Student: The target is a PEP-CTERM protein-sorting domain-containing protein from Pseudomonadota, with this sequence: MMKKLLLALGAILAMSTANAKADVIFNSSLAGGFAYTETRPSSFNYAAVLQFSQNVTVSELGVYTSVDNAQNIKFLIFSSGVSGGAESLLLSDTKSFAQNSAQTFIYSDPIDFTFLAGRTYDVGILGASGSITGKYVPGNYTQDGVTEISRNANFNNYNAPTTGDYAGVSPFVELVSGPTSVPEPASVTVLAAGLIGLLAFARRARYAQQGR

The starting design is a 63-residue minibinder: DDNIVYIDDELWDEEENEPVPLVFAYDTKEGKVVSTSEAGKKKYDIEVTDKDKNEVKVTKKKK

Predicted starting complex, target first:
Amino acid sequence: MMKKLLLALGAILAMSTANAKADVIFNSSLAGGFAYTETRPSSFNYAAVLQFSQNVTVSELGVYTSVDNAQNIKFLIFSSGVSGGAESLLLSDTKSFAQNSAQTFIYSDPIDFTFLAGRTYDVGILGASGSITGKYVPGNYTQDGVTEISRNANFNNYNAPTTGDYAGVSPFVELVSGPTSVPEPASVTVLAAGLIGLLAFARRARYAQQGR
Amino acid sequence: DDNIVYIDDELWDEEENEPVPLVFAYDTKEGKVVSTSEAGKKKYDIEVTDKDKNEVKVTKKKK
Repeated sequence: MMKKLLLALGAILAMSTANAKADVIFNSSLAGGFAYTETRPSSFNYAAVLQFSQNVTVSELGVYTSVDNAQNIKFLIFSSGVSGGAESLLLSDTKSFAQNSAQTFIYSDPIDFTFLAGRTYDVGILGASGSITGKYVPGNYTQDGVTEISRNANFNNYNAPTTGDYAGVSPFVELVSGPTSVPEPASVTVLAAGLIGLLAFARRARYAQQGR
Repeated sequence: DDNIVYIDDELWDEEENEPVPLVFAYDTKEGKVVSTSEAGKKKYDIEVTDKDKNEVKVTKKKK
């Protein structure tokens, strides 16, 4: 009796501190098709221009790159000037990375930021020194109410970041929601663990992959 | 052409301390680069690294 209570309490605490239930809301690498690898100075980099048809609250930002030398990376969100609007810095999260020649998604520290419906944002990274080697696409991909348009922003100056000079290629970016994100169908239909279990069970790999 | 991707990019040239235009086109059906700007050819190599995934790598020429 006591051992099962301690195990249950431990499992509850582990779930409350783990990111096991983090949801990827948007990942532009899922578009598929053409992409190219390019090394850029860390303090002069492209950022994705993202439009939102719904409010999206994120707990992490991801950007696909290698870290060519150990450096601090700033994860940045600006309001976008792509349509002539203001270019205000809305979020800056600084995190240290060791050198890693493998290209992968790297992630910010945990954040709490809400992208607003009807708004456009510039999202990406700058590094403190040396270079990063990213992967870039023309853009034009929509997932879950988030659209990466076929324009990128140029981020400049690690110490006092700016955005602007919109061009034609974008990095791969990923938006991650926190463990408190609740799927709308689950909230409306059934709060019980059954519907959440249905979503995990409906990891549609069974229907898509089982040859039937 | 629906199978042609056009890239209009600029890369930092550390020797000239300025951005250099890199404009190229890629044929997704043939898996190859079909055109590159004159400025781009001078400064950069464009290598197809995975035809099945339509992946390309842009690197600075050594000279």

Where do they meet?

Tutor: Mainly along target residues Phe34 to Arg40, with Phe44, Tyr46, Lys135, Pro138 and Val169 nearby. The binder's fifth strand pairs with target Ala35 and Thr37 through backbone hydrogen bonds, while its first and second strands supply further contacts. All structures and binding changes here are computed predictions, not measurements. Each round compares an edit with the parent sequence, the best design so far.

Student: Is Asp9→Glu likely to make the binder stickier toward the target?

Tutor: No, likely less sticky. In the first strand, binder Asp9 hydrogen-bonds to target Tyr36 and Tyr46 and forms a salt bridge with Arg40, despite the like-charged Glu38 nearby. Glutamate keeps the charge, yet the variant cannot be placed reliably. Its extra length may spoil that arrangement.

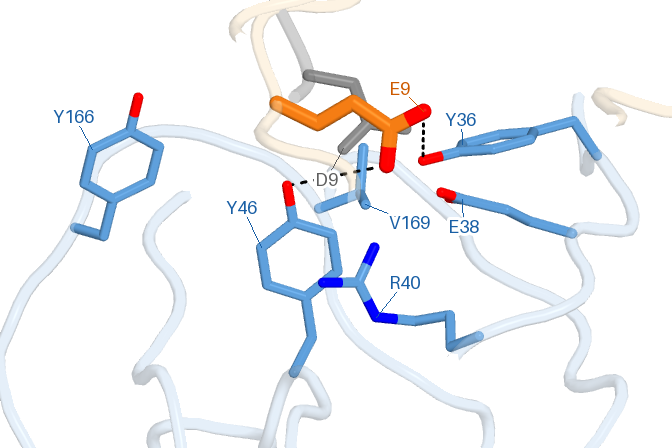
Asp9→Glu near target Tyr36, Glu38, Arg40 and Tyr46, with the old side chain gray, the new one orange and target residues blue. Throughout, dashed lines are the polar contacts of just the one model drawn; a bond that most other predictions lack is treated as absent in the text.

Student: Consider Tyr26→Lys. Does it raise, lower or preserve binding?

Tutor: It lowers predicted binding sharply. Binder Tyr26, in the second strand, rests against target Phe34. With lysine, the binding geometry becomes uncertain. A flexible, charged chain is probably a poor substitute for a ring there.

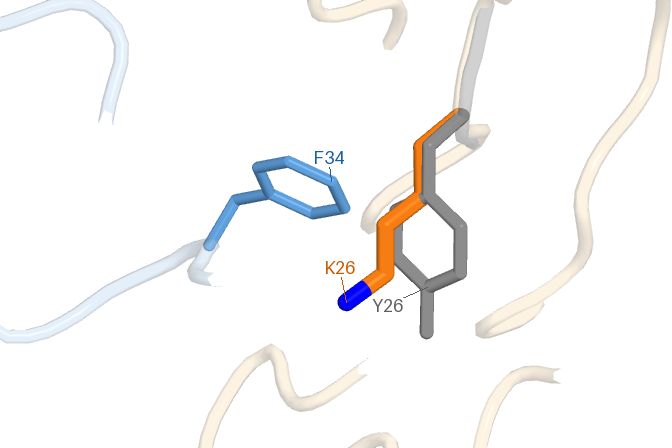
Tyr26→Lys, overlaid on the parent's pose beside target Phe34.

Student: Does Asp9→Gln weaken binding?

Tutor: Yes, it is predicted to. Glutamine still touches and hydrogen-bonds to target Tyr46, but loses the Tyr36 bond and Arg40 salt bridge. Binder Ile7 also leaves Tyr36, and binder Glu10 loses its backbone bond to Arg40. Taken with the glutamate result, this suggests that aspartate's short reach matters, and perhaps its charge too.

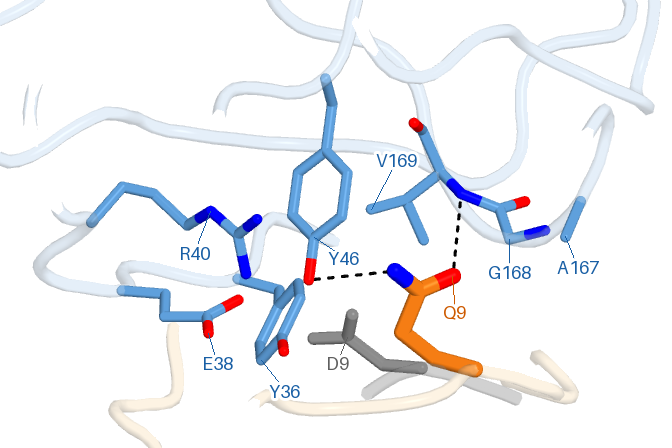
Asp9→Gln among target Tyr36, Glu38, Arg40 and Tyr46.

Student: Will the target be bound less tightly after Val58→Ala?

Tutor: No, about equally tightly in the model. Alanine gives up valine's contact with target Tyr36 but keeps the fifth strand's backbone bonding to Thr37, so that side-chain contact seems dispensable. With no clear gain, the parent sequence remains the starting design.

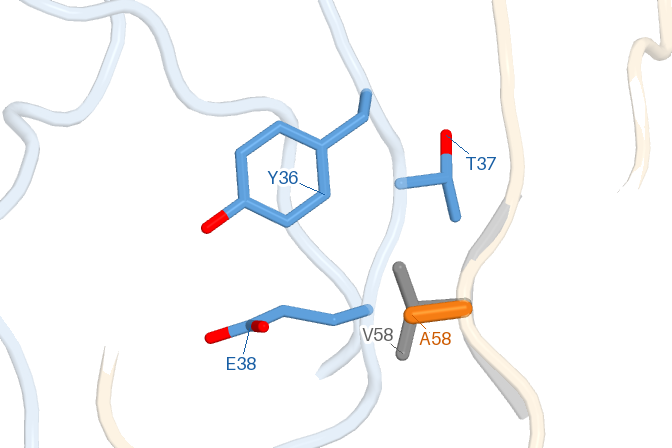
Val58→Ala beside target Tyr36, Thr37 and Glu38.

Student: Is Phe24→Gly deleterious to binding?

Tutor: Yes, severely so in the prediction. Binder Phe24 reaches from the second strand to target Phe34 and Tyr36. Glycine leaves no dependable model of the complex. It removes the ring that meets both aromatics and may also loosen the strand.

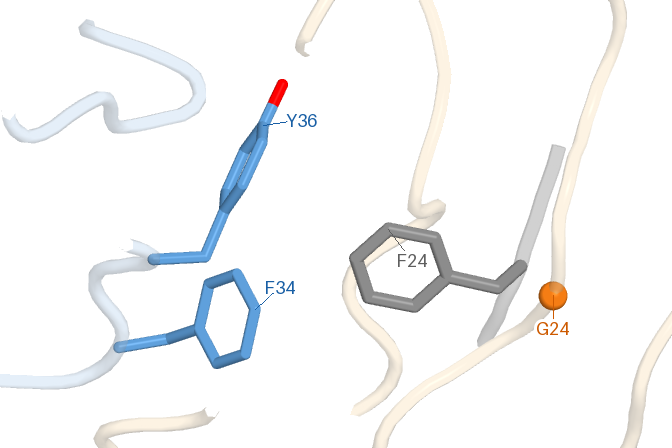
Phe24→Gly, superimposed on the parent's pose near target Phe34 and Tyr36.

Student: Is complex formation favoured or disfavoured by Leu11→Phe?

Tutor: Disfavoured, by the computation. Binder Leu11, in the first strand, lies against target Glu38. The phenylalanine variant has no trustworthy placement, so the cause is unclear, though a broad, rigid ring may fit poorly there.

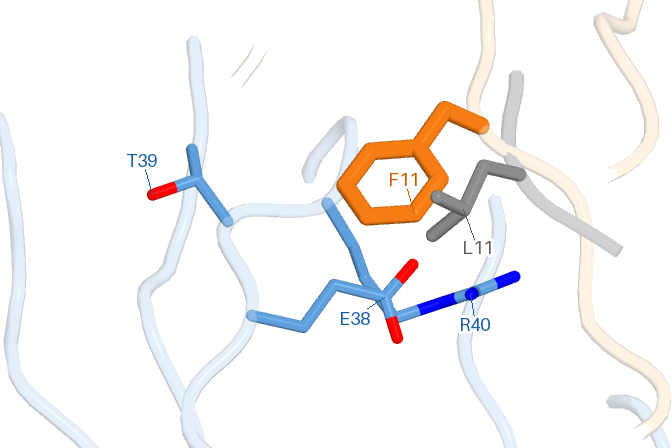
Leu11→Phe near target Glu38, Thr39 and Arg40.

Student: Is Phe24→His likely to make the binder stickier?

Tutor: No, likely less sticky, though the loss is milder than with glycine. Again the docking is uncertain. Histidine offers a ring, but a smaller, more polar one, so target Phe34 and Tyr36 appear to prefer a large hydrophobic neighbour.

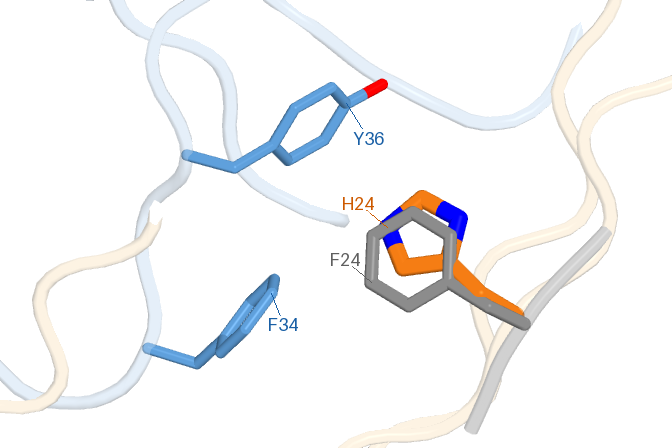
Ile7→Lys is next to consider.

Student: Consider Ile7→Lys. Does it raise, lower or preserve binding?

Tutor: It lowers the expected binding. From the first strand, binder Ile7 nestles among target Phe34, Tyr36, Pro138 and Val169. With lysine, no convincing arrangement emerges, plausibly because placing a charge in that oily patch is costly.

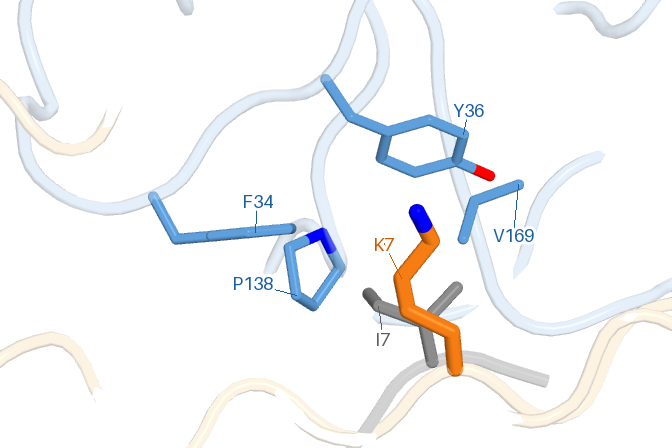
Ile7→Lys, laid over the parent's pose among target Phe34, Tyr36, Pro138 and Val169.

Student: Does Glu55→Trp weaken binding?

Tutor: No, it greatly strengthens predicted binding. Binder Glu55, in the fifth strand, forms a salt bridge with target Lys135. Tryptophan instead lies against both Ala35 and Lys135. Binder Asn54 also gains contact with target Phe34, while binder Glu10 loses its backbone bond to Arg40. Covering alanine and lysine's hydrocarbon stem with a broad ring probably outweighs the salt bridge, since water competes for exposed charges. This variant becomes the parent sequence.

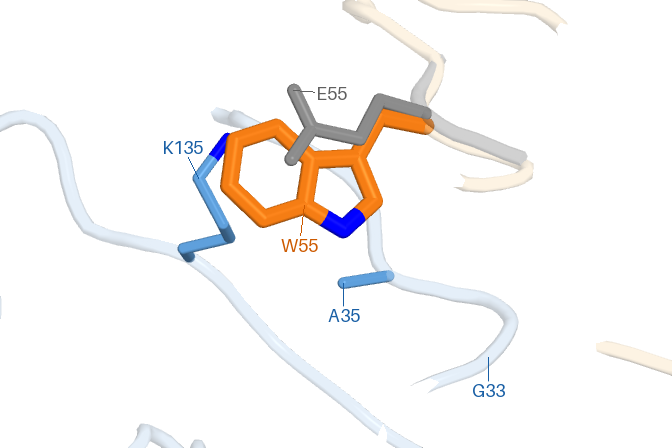
Glu55→Trp beside target Gly33, Ala35 and Lys135.

Student: Will the target be bound less tightly after Val58→His?

Tutor: Yes, much less tightly, the model suggests. Histidine still touches target Tyr36 and reaches Glu38, but the backbone bonding to Thr37 disappears. The larger side chain may push the paired strands apart.

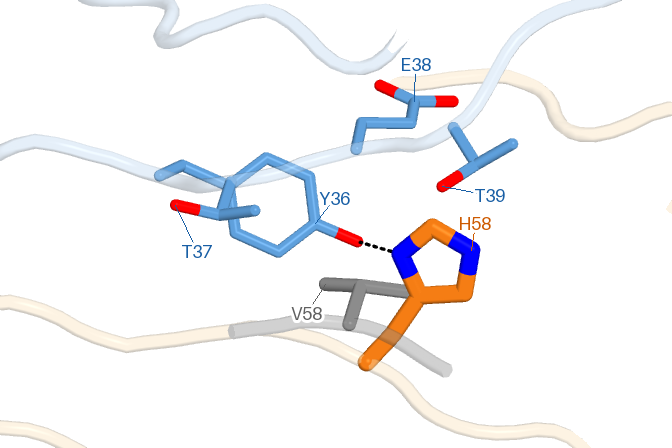
Val58→His alongside target Tyr36, Thr37, Glu38 and Thr39.

Student: Is Val58→Met deleterious to binding?

Tutor: Yes, it is predicted to be highly deleterious. Methionine touches target Tyr36 and Glu38 and keeps the backbone bonding to Thr37, so the contacts alone don't explain the drop. Since alanine is tolerated while histidine and methionine are not, limited room is a reasonable inference.

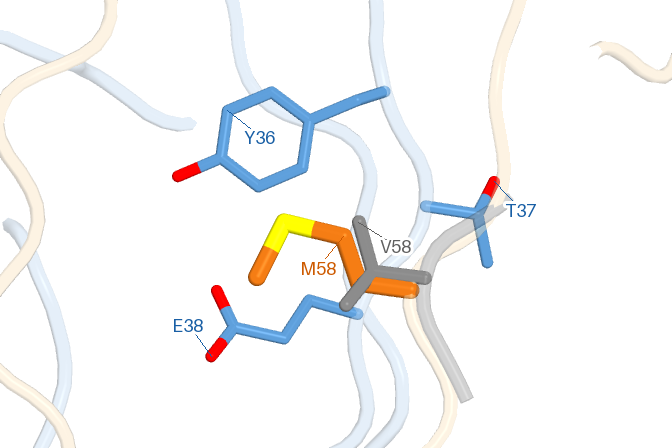
Val58→Met next to target Tyr36, Thr37 and Glu38.

Student: Is complex formation favoured or disfavoured by Glu10→Met?

Tutor: Favoured, in the prediction. In the parent sequence, this first-strand position bonds through its backbone to target Tyr46. Methionine keeps that bond and restores the one to Arg40, although binder Ile7 loses touch with target Pro138. The side chain gains no evident contact, so it may help indirectly by settling the backbone. The new parent sequence carries both Met10 and Trp55.

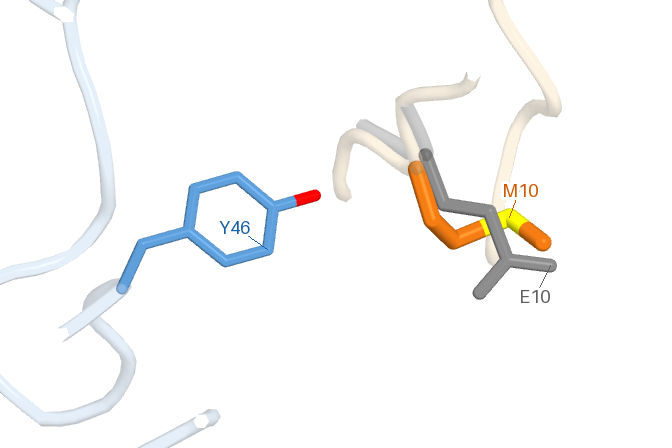
Glu10→Met near target Tyr46.

Student: Is Met10→Pro likely to make the binder stickier?

Tutor: No, likely far less sticky. The backbone bonds to target Arg40 and Tyr46 vanish, leaving only a glancing contact with Tyr46. Proline lacks an amide hydrogen and restricts backbone shape, either of which could explain this.

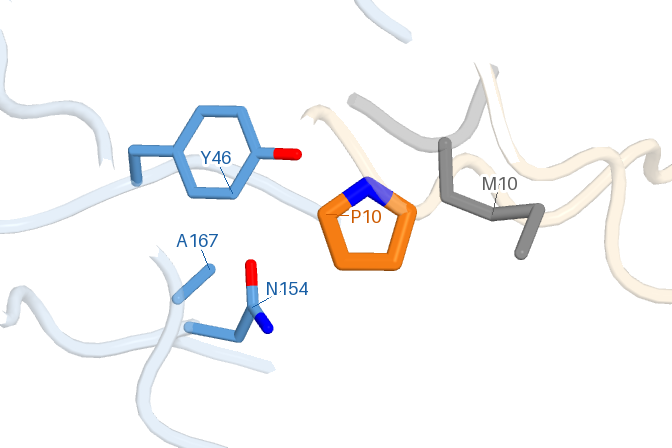
Met10→Pro near target Tyr46, Asn154 and Ala167.

Student: Consider Val58→Glu. Does it raise, lower or preserve binding?

Tutor: It lowers modelled binding substantially. Binder Val58 now touches target Tyr36 and Glu38 while bonding to Thr37. With glutamate, the binder's position is in doubt. This is another longer side chain, and repulsion from Glu38 could add to the crowding.

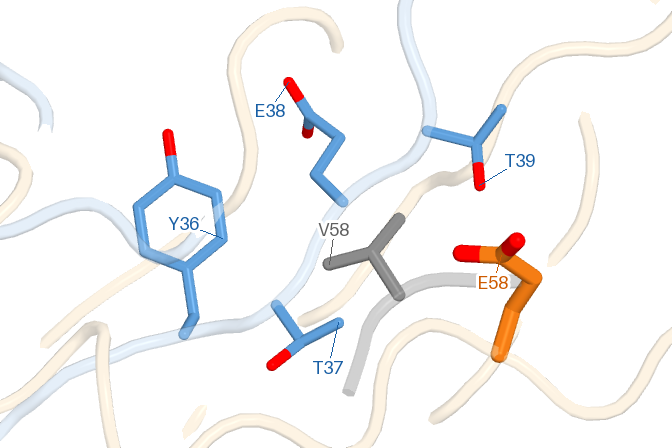
Val58→Glu, overlaid on the parent's pose by target Tyr36, Thr37, Glu38 and Thr39.

Student: Does Tyr26→Ile weaken binding?

Tutor: Yes, it is expected to weaken it greatly. Replacing the ring that meets target Phe34 again leaves the complex poorly defined. Isoleucine is hydrophobic yet fares badly, as lysine does, which suggests that tyrosine's flat aromatic shape matters.

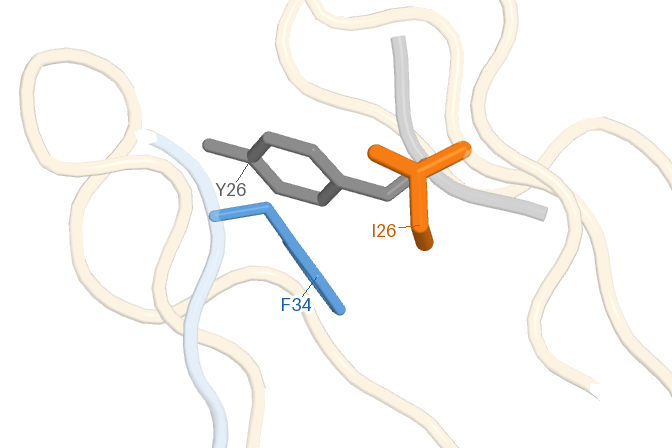
Tyr26→Ile beside target Phe34.

Student: Will the target be bound less tightly after Val56→Ile?

Tutor: Yes, less tightly, as computed. Both residues touch target Phe34 and Tyr36 from the fifth strand and keep backbone bonds to Ala35 and Thr37. Binder Trp55 even gains a hydrogen bond to the backbone of target Gly33. The contacts don't account for the loss; the extra carbon may strain a snug fit.

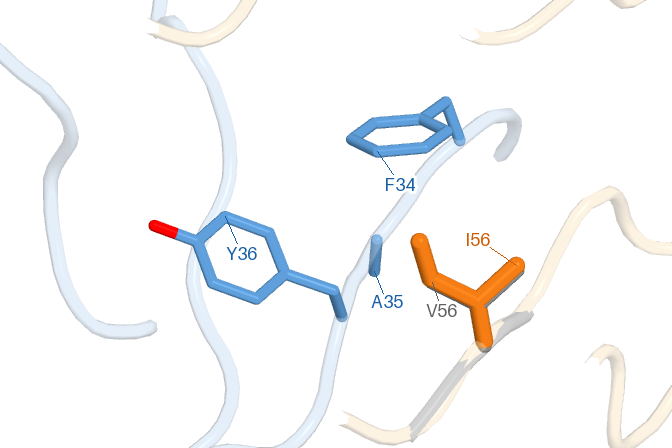
Val56→Ile against target Phe34, Ala35 and Tyr36.

Student: Is Leu22→Pro deleterious to binding?

Tutor: Yes, the predicted loss is large. Binder Leu22 only grazes target Glu38, and proline makes no consistent target contact. However, binder Phe24 loses target Tyr36, and binder Met10 loses its backbone bond to Arg40. Proline probably distorts the second strand and displaces residues that do more at the interface.

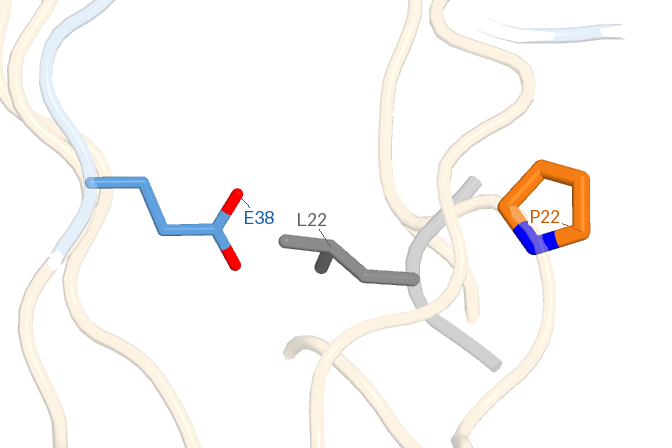
Leu22→Pro near target Glu38.

Student: Which design comes out best overall?

Tutor: The one combining Glu55→Trp and Glu10→Met. Its interface is modelled with confidence, and it is predicted to bind far better than the starting design: DDNIVYIDDMLWDEEENEPVPLVFAYDTKEGKVVSTSEAGKKKYDIEVTDKDKNWVKVTKKKK

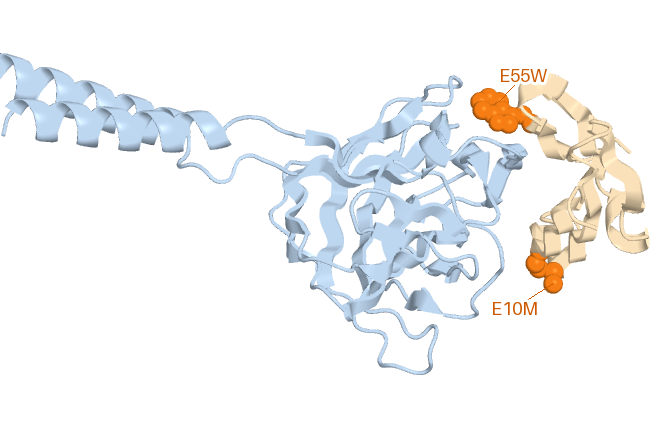
The whole final complex, with the target pale blue, the binder pale orange and the side chains that differ from the start shown as orange spheres.

Student: What does this target want from a binder?

Tutor: The predictions favour hydrophobic cover for target Phe34 and Tyr36, supplied by binder Ile7, the aromatic Phe24 and Tyr26, and a compact Val56. Alongside, binder Asn54, Val56 and Val58 pair their backbone with target Ala35 and Thr37. Position 58 does best small, as valine or alanine, whereas position 55 benefits from tryptophan's broad ring over target Ala35 and Lys135.

At the polar end, they favour a short, acidic Asp9 for target Tyr36, Arg40 and Tyr46, methionine at position 10 with its backbone free to bond, and leucine over phenylalanine at position 11. They argue against lysine at positions 7 and 26, losing the large rings at 24 and 26, bigger side chains at 9, 56 and 58, and proline at 10 or 22.